Fitting a two-helix minibinder to a mobilization protein

A phenylalanine sits among leucines on a helical surface of the mobilization protein from a Rhodospirillaceae bacterium. Both helices of our starting design, a 63-residue minibinder, rest against its ring.

Target sequence: MDKTKRTSTIKAHVTRDEYDRLRADATRFNFTMSDYVRRIMTEFKIPQSVLNARAIVDLFKVSADLARLGNLFKMALNDEDFQKSYSDTAQVQKLINDIEKTRQCLFNQILDLSEKSKQHLAL

Starting binder: PSLLEQLIETAERLLKITLEAMEVLSKMTGGNVDKTMKTASKIAKMARKILAMLRGIRRAKNQ

Here is the predicted structure of the unmutated complex.
Amino acid sequence: MDKTKRTSTIKAHVTRDEYDRLRADATRFNFTMSDYVRRIMTEFKIPQSVLNARAIVDLFKVSADLARLGNLFKMALNDEDFQKSYSDTAQVQKLINDIEKTRQCLFNQILDLSEKSKQHLAL
Amino acid sequence: PSLLEQLIETAERLLKITLEAMEVLSKMTGGNVDKTMKTASKIAKMARKILAMLRGIRRAKNQ
């Protein structure tokens, strides 16, 4: 596979001032516009503030599914059909306890990430 | 869906979402991030063990 082939295009509308600055910078460093834009895109790193916000959202979803899973196992302790298929109620109770403990730990860590992010931005 | 299927579906979604969160965390730095990554890794391990158990139960019922 020839992984150096460039077969795709990205388009964005820019202001005249944005275009002029990009052209000036590309010329200053002896790049074509295409090469300069590609270099910027390939060297771009997502800002930590954006990553932090996405992580908090994803972790809240994890917390919600942990809670649902714990609740479903609590239902399983009282479900006759489940008990016929899996009779180790001590193991189910252990799973419930581990899930709840882990969820509380995760929730506290999400709050800590959120508070550190706000302190950084405020400063 | 049956209770067993709800358990499987929820554990599958938990694993998927946890792995996605871990990918984001891997691009971040900081001591609080490291602790959170360790917790996420534990959750993924737990989800895998739960799935193995639940899928085994389903296989036995279908036989």

Every structure and every effect on binding described here comes from computation rather than experiment. Each variant makes one change to the working design, the best binder so far, and is discarded unless it improves on it.

1. Q: The binder's Asn32, in helix 2, hydrogen-bonds to the target's Asp112. Is the Asn32Thr variant worth pursuing for binding? A: No, predicted binding is far worse. No reliable bound arrangement emerges, perhaps because the shorter threonine cannot reach the aspartate.

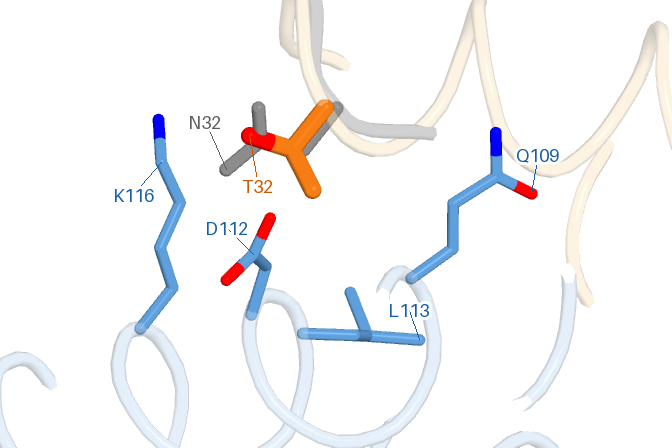
Asn32Thr, with the old side chain gray, the new one orange, and target residues Gln109, Asp112, Leu113 and Lys116 blue. Throughout, dashed lines are the polar contacts of just the one model drawn; the discussion ignores those that don't recur across predictions.

2. Q: Met28, in the binder's loop, lies against the target's Leu51, Asn52 and Ala55. Is binding tighter, looser or the same with Met28Val? A: Much looser, as modelled. The binder shifts, putting the valine against the target's Phe82 and Tyr86, while binder Val24 leaves target Leu51. Methionine's length may help anchor the loop.

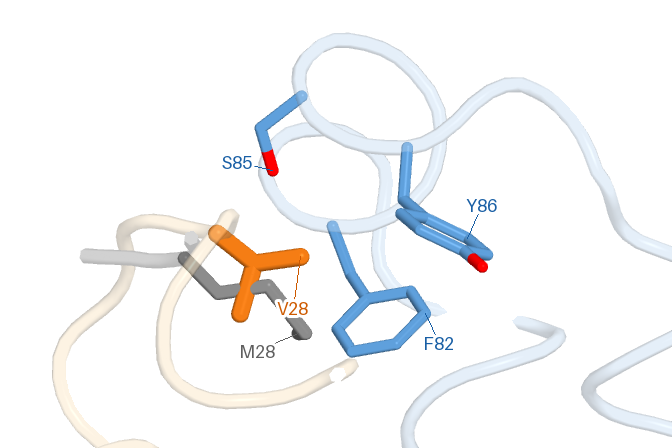
Met28Val near target Phe82, Ser85 and Tyr86, with the old binder laid onto the new pose.

3. Q: Leu7, in binder helix 1, nestles among the target's Leu72, Phe73 and Phe82. Does the binder bind better with Leu7Ala? A: No, it is predicted to bind far worse. Its placement becomes uncertain, and alanine probably leaves a hollow in this hydrophobic cluster.

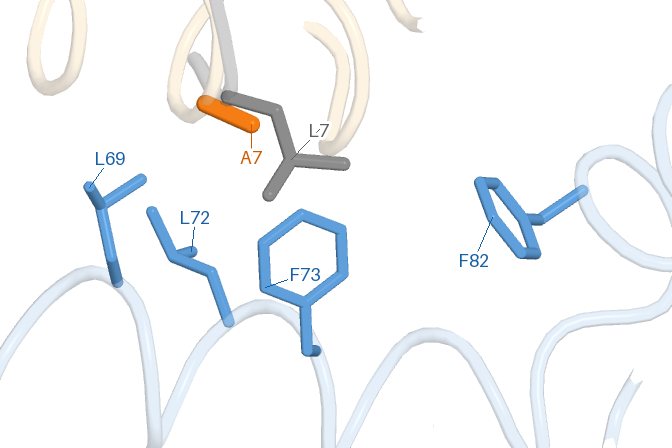
Leu7Ala beside target Leu69, Leu72, Phe73 and Phe82.

4. Q: Thr39, in binder helix 2, touches the target's Leu106 and hydrogen-bonds to its Gln109. Does Thr39Asp weaken or strengthen the grip? A: It greatly weakens the predicted grip, leaving no dependable model of the complex. Burying a negative charge beside leucine is likely costly.

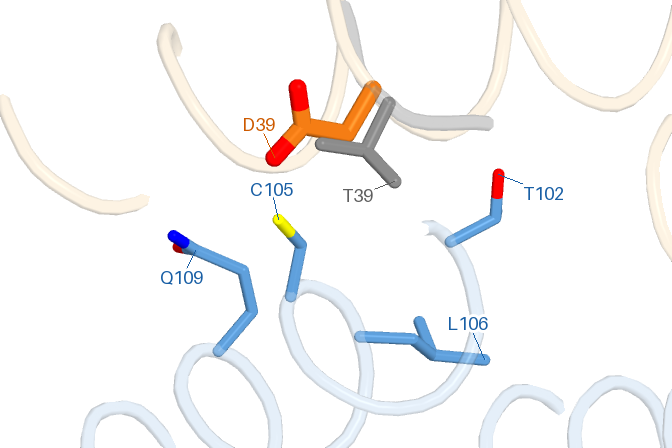
Thr39Asp beside target Thr102, Cys105, Leu106 and Gln109.

5. Q: Arg13, in binder helix 1, lies against the target's Asp65 and forms a salt bridge with it, close to the target's like-charged Arg68. Is Arg13Asn worth pursuing? A: No, computed binding is far worse. Asparagine still hydrogen-bonds to Asp65, which suggests that a neutral partner cannot replace arginine's charge and long side chain.

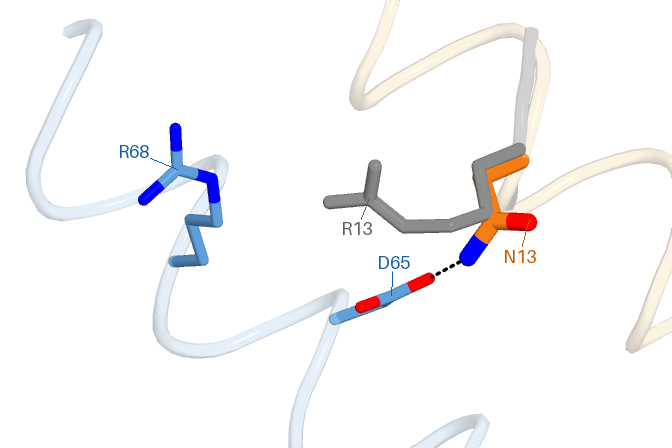
Arg13Asn beside target Asp65 and Arg68.

6. Q: Ile50, in binder helix 2, presses on the target's Phe73 and Leu95. What is the verdict on Ile50Gln: tighter, looser or the same? A: Far looser, by prediction. The binder finds no clear seat, plausibly because a polar amide gives up water here without gaining hydrogen-bond partners.

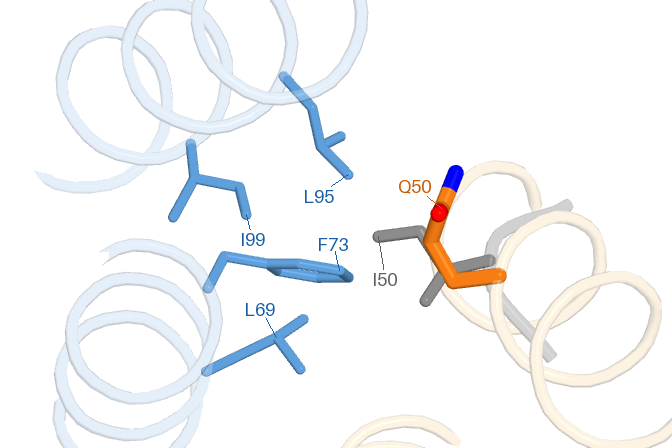
Ile50Gln among target Leu69, Phe73, Leu95 and Ile99.

7. Q: Thr36, in binder helix 2, contacts the target's Leu59 and Leu113. Is binding better with Thr36Phe? A: No, it is expected to be far worse, and the docking is uncertain. Leucines suit phenylalanine chemically, so the likelier trouble is a lack of room for the ring.

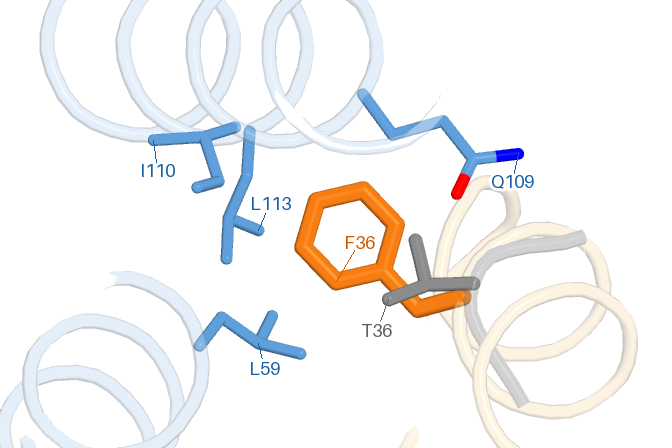
Thr36Phe beside target Leu59, Gln109, Ile110 and Leu113.

8. Q: The binder's Arg13 pairs with the target's Asp65. Does Arg13Val weaken or strengthen the hold? A: It sharply weakens the modelled hold, and no trustworthy arrangement appears. Valine, like asparagine, removes any repulsion from the target's Arg68, so the salt bridge seems to outweigh that penalty.

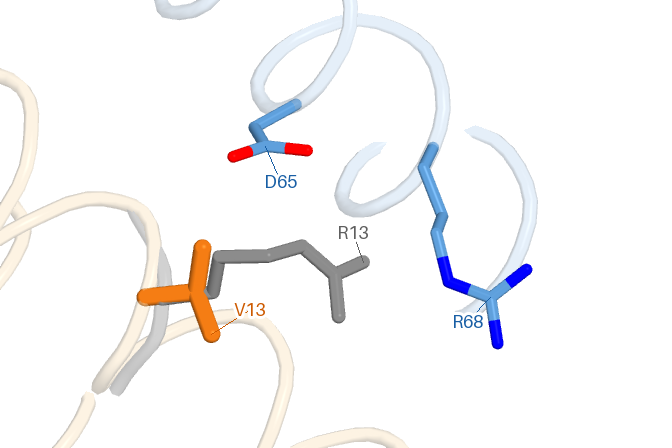
Arg13Val beside target Asp65 and Arg68.

9. Q: Leu3, early in binder helix 1, touches the target's Leu72, Met75, Ala76 and Asp79. Is Leu3Ile worth pursuing? A: Yes, predicted binding is better, and the change joins the working design. Isoleucine lets go of Leu72 but keeps the other partners. On helix 2, binder Leu54 now meets target Phe73, while binder Ile57 and Lys61 leave target Phe82 and Ser85, respectively. The helices may settle more snugly, though the contacts alone do not explain the gain.

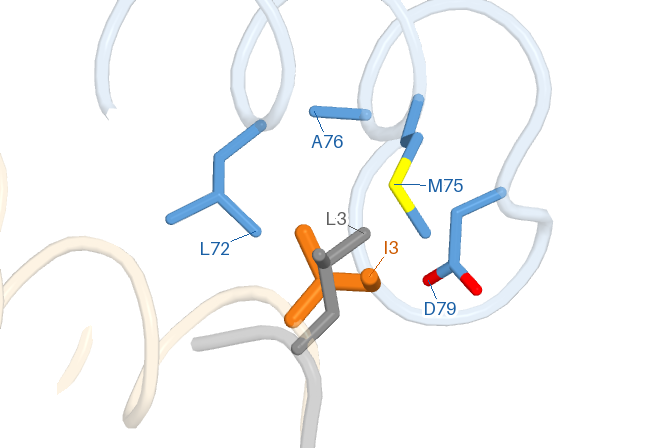
Leu3Ile beside target Leu72, Met75, Ala76 and Asp79.

10. Q: Leu14, midway along binder helix 1, sits against the target's Val62, Asp65 and Leu66. Is Leu14Phe tighter, looser or the same? A: Much looser in the computation, with no well-defined complex. A rigid ring in the middle of the interface may prop the helices apart.

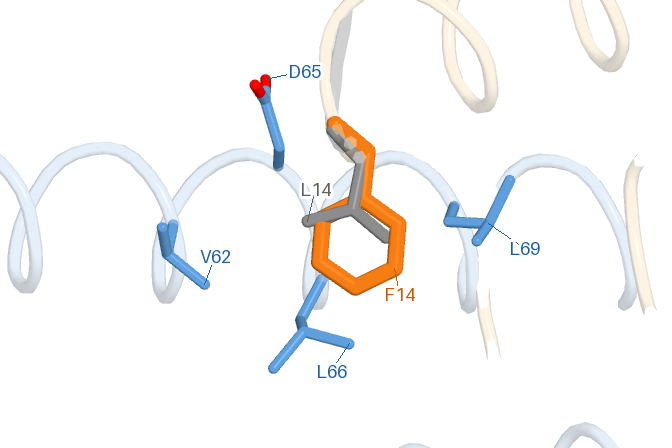
Leu14Phe among target Val62, Asp65, Leu66 and Leu69.

11. Q: Ile43, in binder helix 2, fits against the target's Val62, Leu66 and Thr102. Does the binder do better with Ile43Ser? A: No, predicted binding is far worse, and its position is in doubt. Small, polar serine probably leaves this largely greasy patch unfilled.

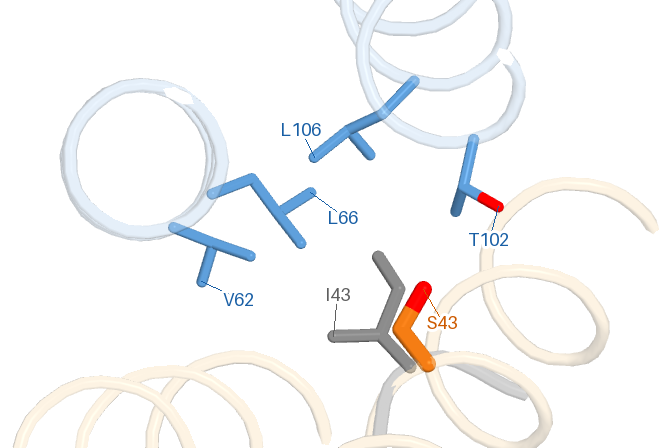
Ile43Ser near target Val62, Leu66, Thr102 and Leu106, with the variant laid onto the earlier design's pose.

12. Q: Leu25, late in binder helix 1, only grazes the target's Ala55 and Leu59. Does Leu25Phe weaken or strengthen the grip? A: It weakens the computed grip severely, and the binder cannot be placed reliably. Light contact need not mean spare room, since the ring might crowd either the target or the binder's own fold.

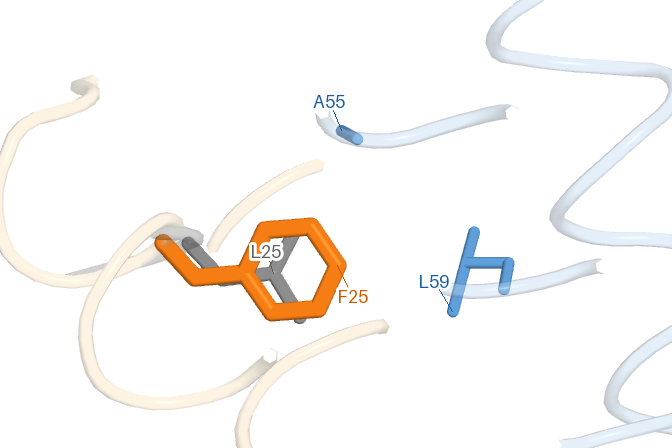
Leu25Phe beside target Ala55 and Leu59.

13. Q: Leu54, in binder helix 2, leans on the target's Phe73. Is Leu54Trp worth pursuing? A: No, expected binding is far worse, with no convincing bound structure. Tryptophan can pair well with aromatic neighbours, but it may be too bulky here.

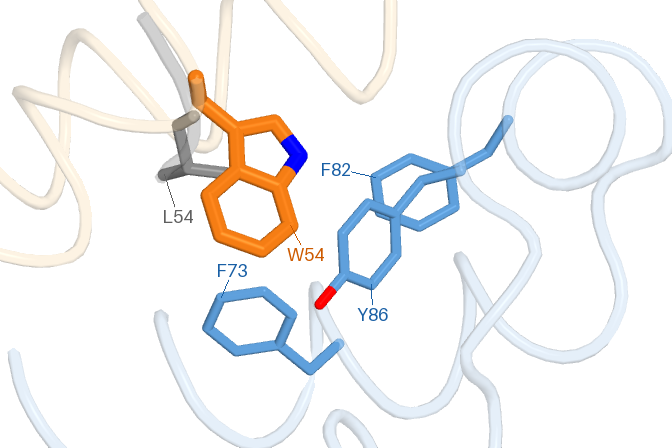
Leu54Trp beside target Phe73, Phe82 and Tyr86.

14. Q: The binder's Leu7 contacts the target's Leu72, Phe73 and Phe82. What is the verdict on Leu7Met: tighter, looser or the same? A: Looser, as predicted by the model. Methionine keeps the same partners, while binder Thr10 trades target Leu72 for Asp65, and binder Ile57 trades target Ser85 for Phe82. The flexible chain probably fills the space better than alanine but less neatly than leucine.

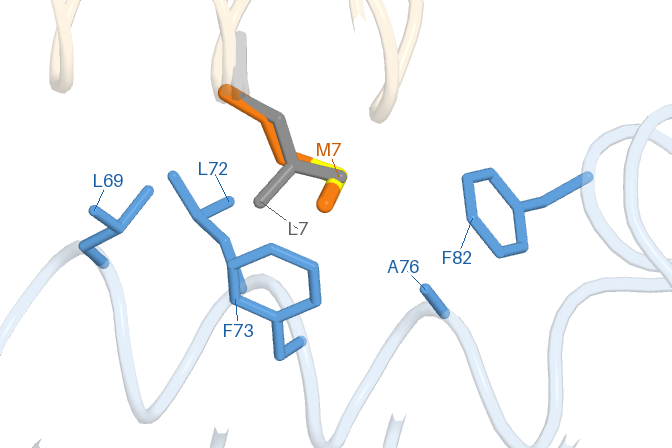
Leu7Met among target Leu69, Leu72, Phe73, Ala76 and Phe82.

15. Q: Does Leu7Tyr, at that same binder position against the target's Leu72, Phe73 and Phe82, improve binding? A: No, modelled binding is far worse, and the arrangement is unresolved. Tyrosine adds bulk and a hydroxyl. Together with alanine and methionine, it points to a pocket that prefers leucine's size and shape.

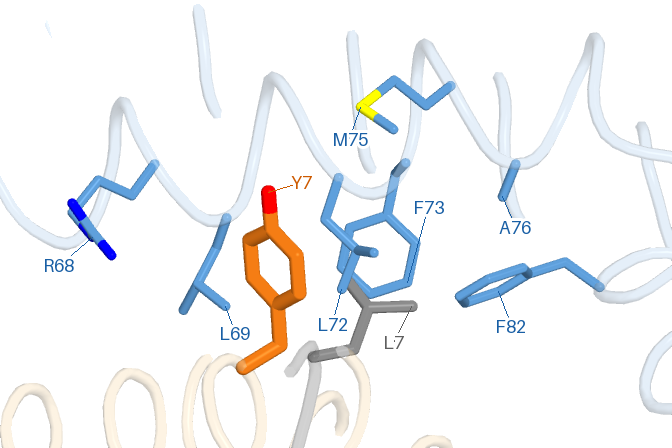
Leu7Tyr among target residues including Leu69, Leu72, Phe73 and Phe82.

16. Q: Ile57, late in binder helix 2, rests on the target's Ser85 and Tyr86. Does Ile57Leu weaken or strengthen the hold? A: It greatly weakens the predicted hold. Leucine touches target Phe82 and Tyr86, but binder Lys27 loses its backbone hydrogen bond to target Gln48. Binder Thr36 and Leu54 also part from target Leu113 and Phe73, respectively. Moving a side-chain branch may nudge the whole binder.

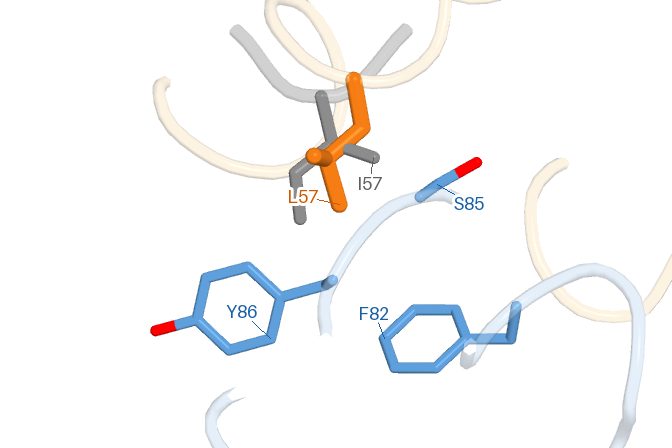
Ile57Leu beside target Phe82, Ser85 and Tyr86.

17. Q: Lys27, at the end of binder helix 1, lies on the target's Leu51 and makes a backbone hydrogen bond to its Gln48. Is Lys27Met worth pursuing? A: Yes, computed binding is better, and the working design takes the change. Methionine keeps both interactions, although binder Thr36 loses touch with target Leu113. An uncharged chain of similar length is probably a better neighbour for Leu51.

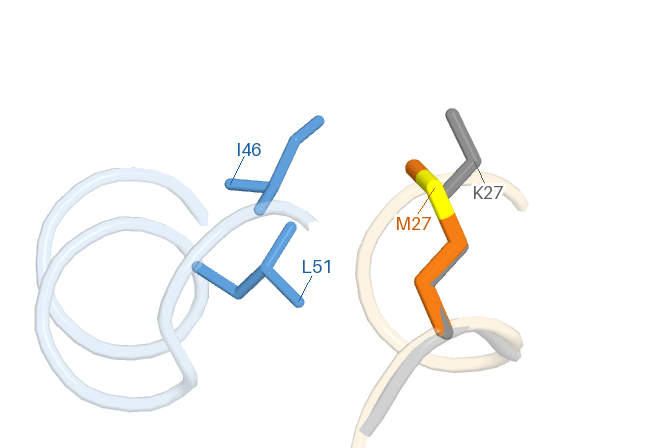
Lys27Met beside target Ile46 and Leu51.

The best design overall carries Leu3Ile and Lys27Met. It is predicted to bind far better than the start, and its interface is modelled with confidence.

Final binder: PSILEQLIETAERLLKITLEAMEVLSMMTGGNVDKTMKTASKIAKMARKILAMLRGIRRAKNQ

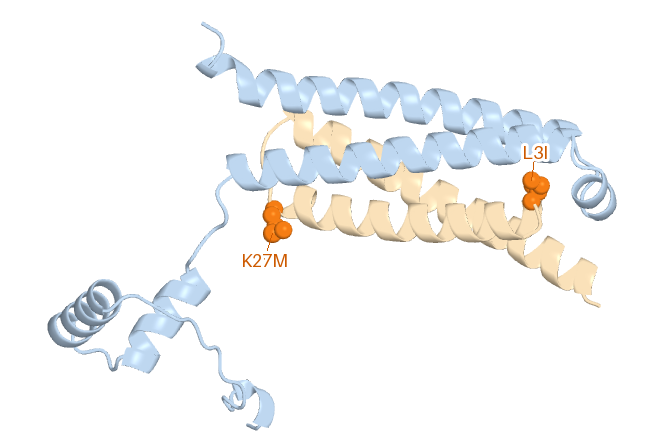
The final complex, with the target pale blue, the binder pale orange and the Leu3Ile and Lys27Met side chains as orange spheres.

For this target, the predictions favor a long hydrophobic face of medium-sized side chains. The binder's Leu7 and Ile50 meet the target's Phe73, and its Leu14 and Ile43 cover target Val62 and Leu66. At one end of the binder, isoleucine is preferred to leucine at positions 3 and 57. At the other, methionines at 27 and 28 suit the surface around target Leu51.

The predictions also favor keeping binder Arg13 opposite target Asp65, and binder Thr39 opposite target Gln109. Asparagine outperforms threonine at binder position 32, although its starting hydrogen bond is not among the final contacts.

They argue against shrinking the hydrophobic anchors or making them polar, and against adding a negative charge at position 39. Extra bulk also looks risky, as every aromatic replacement tried, at binder positions 7, 14, 25, 36 and 54, makes predicted binding far worse.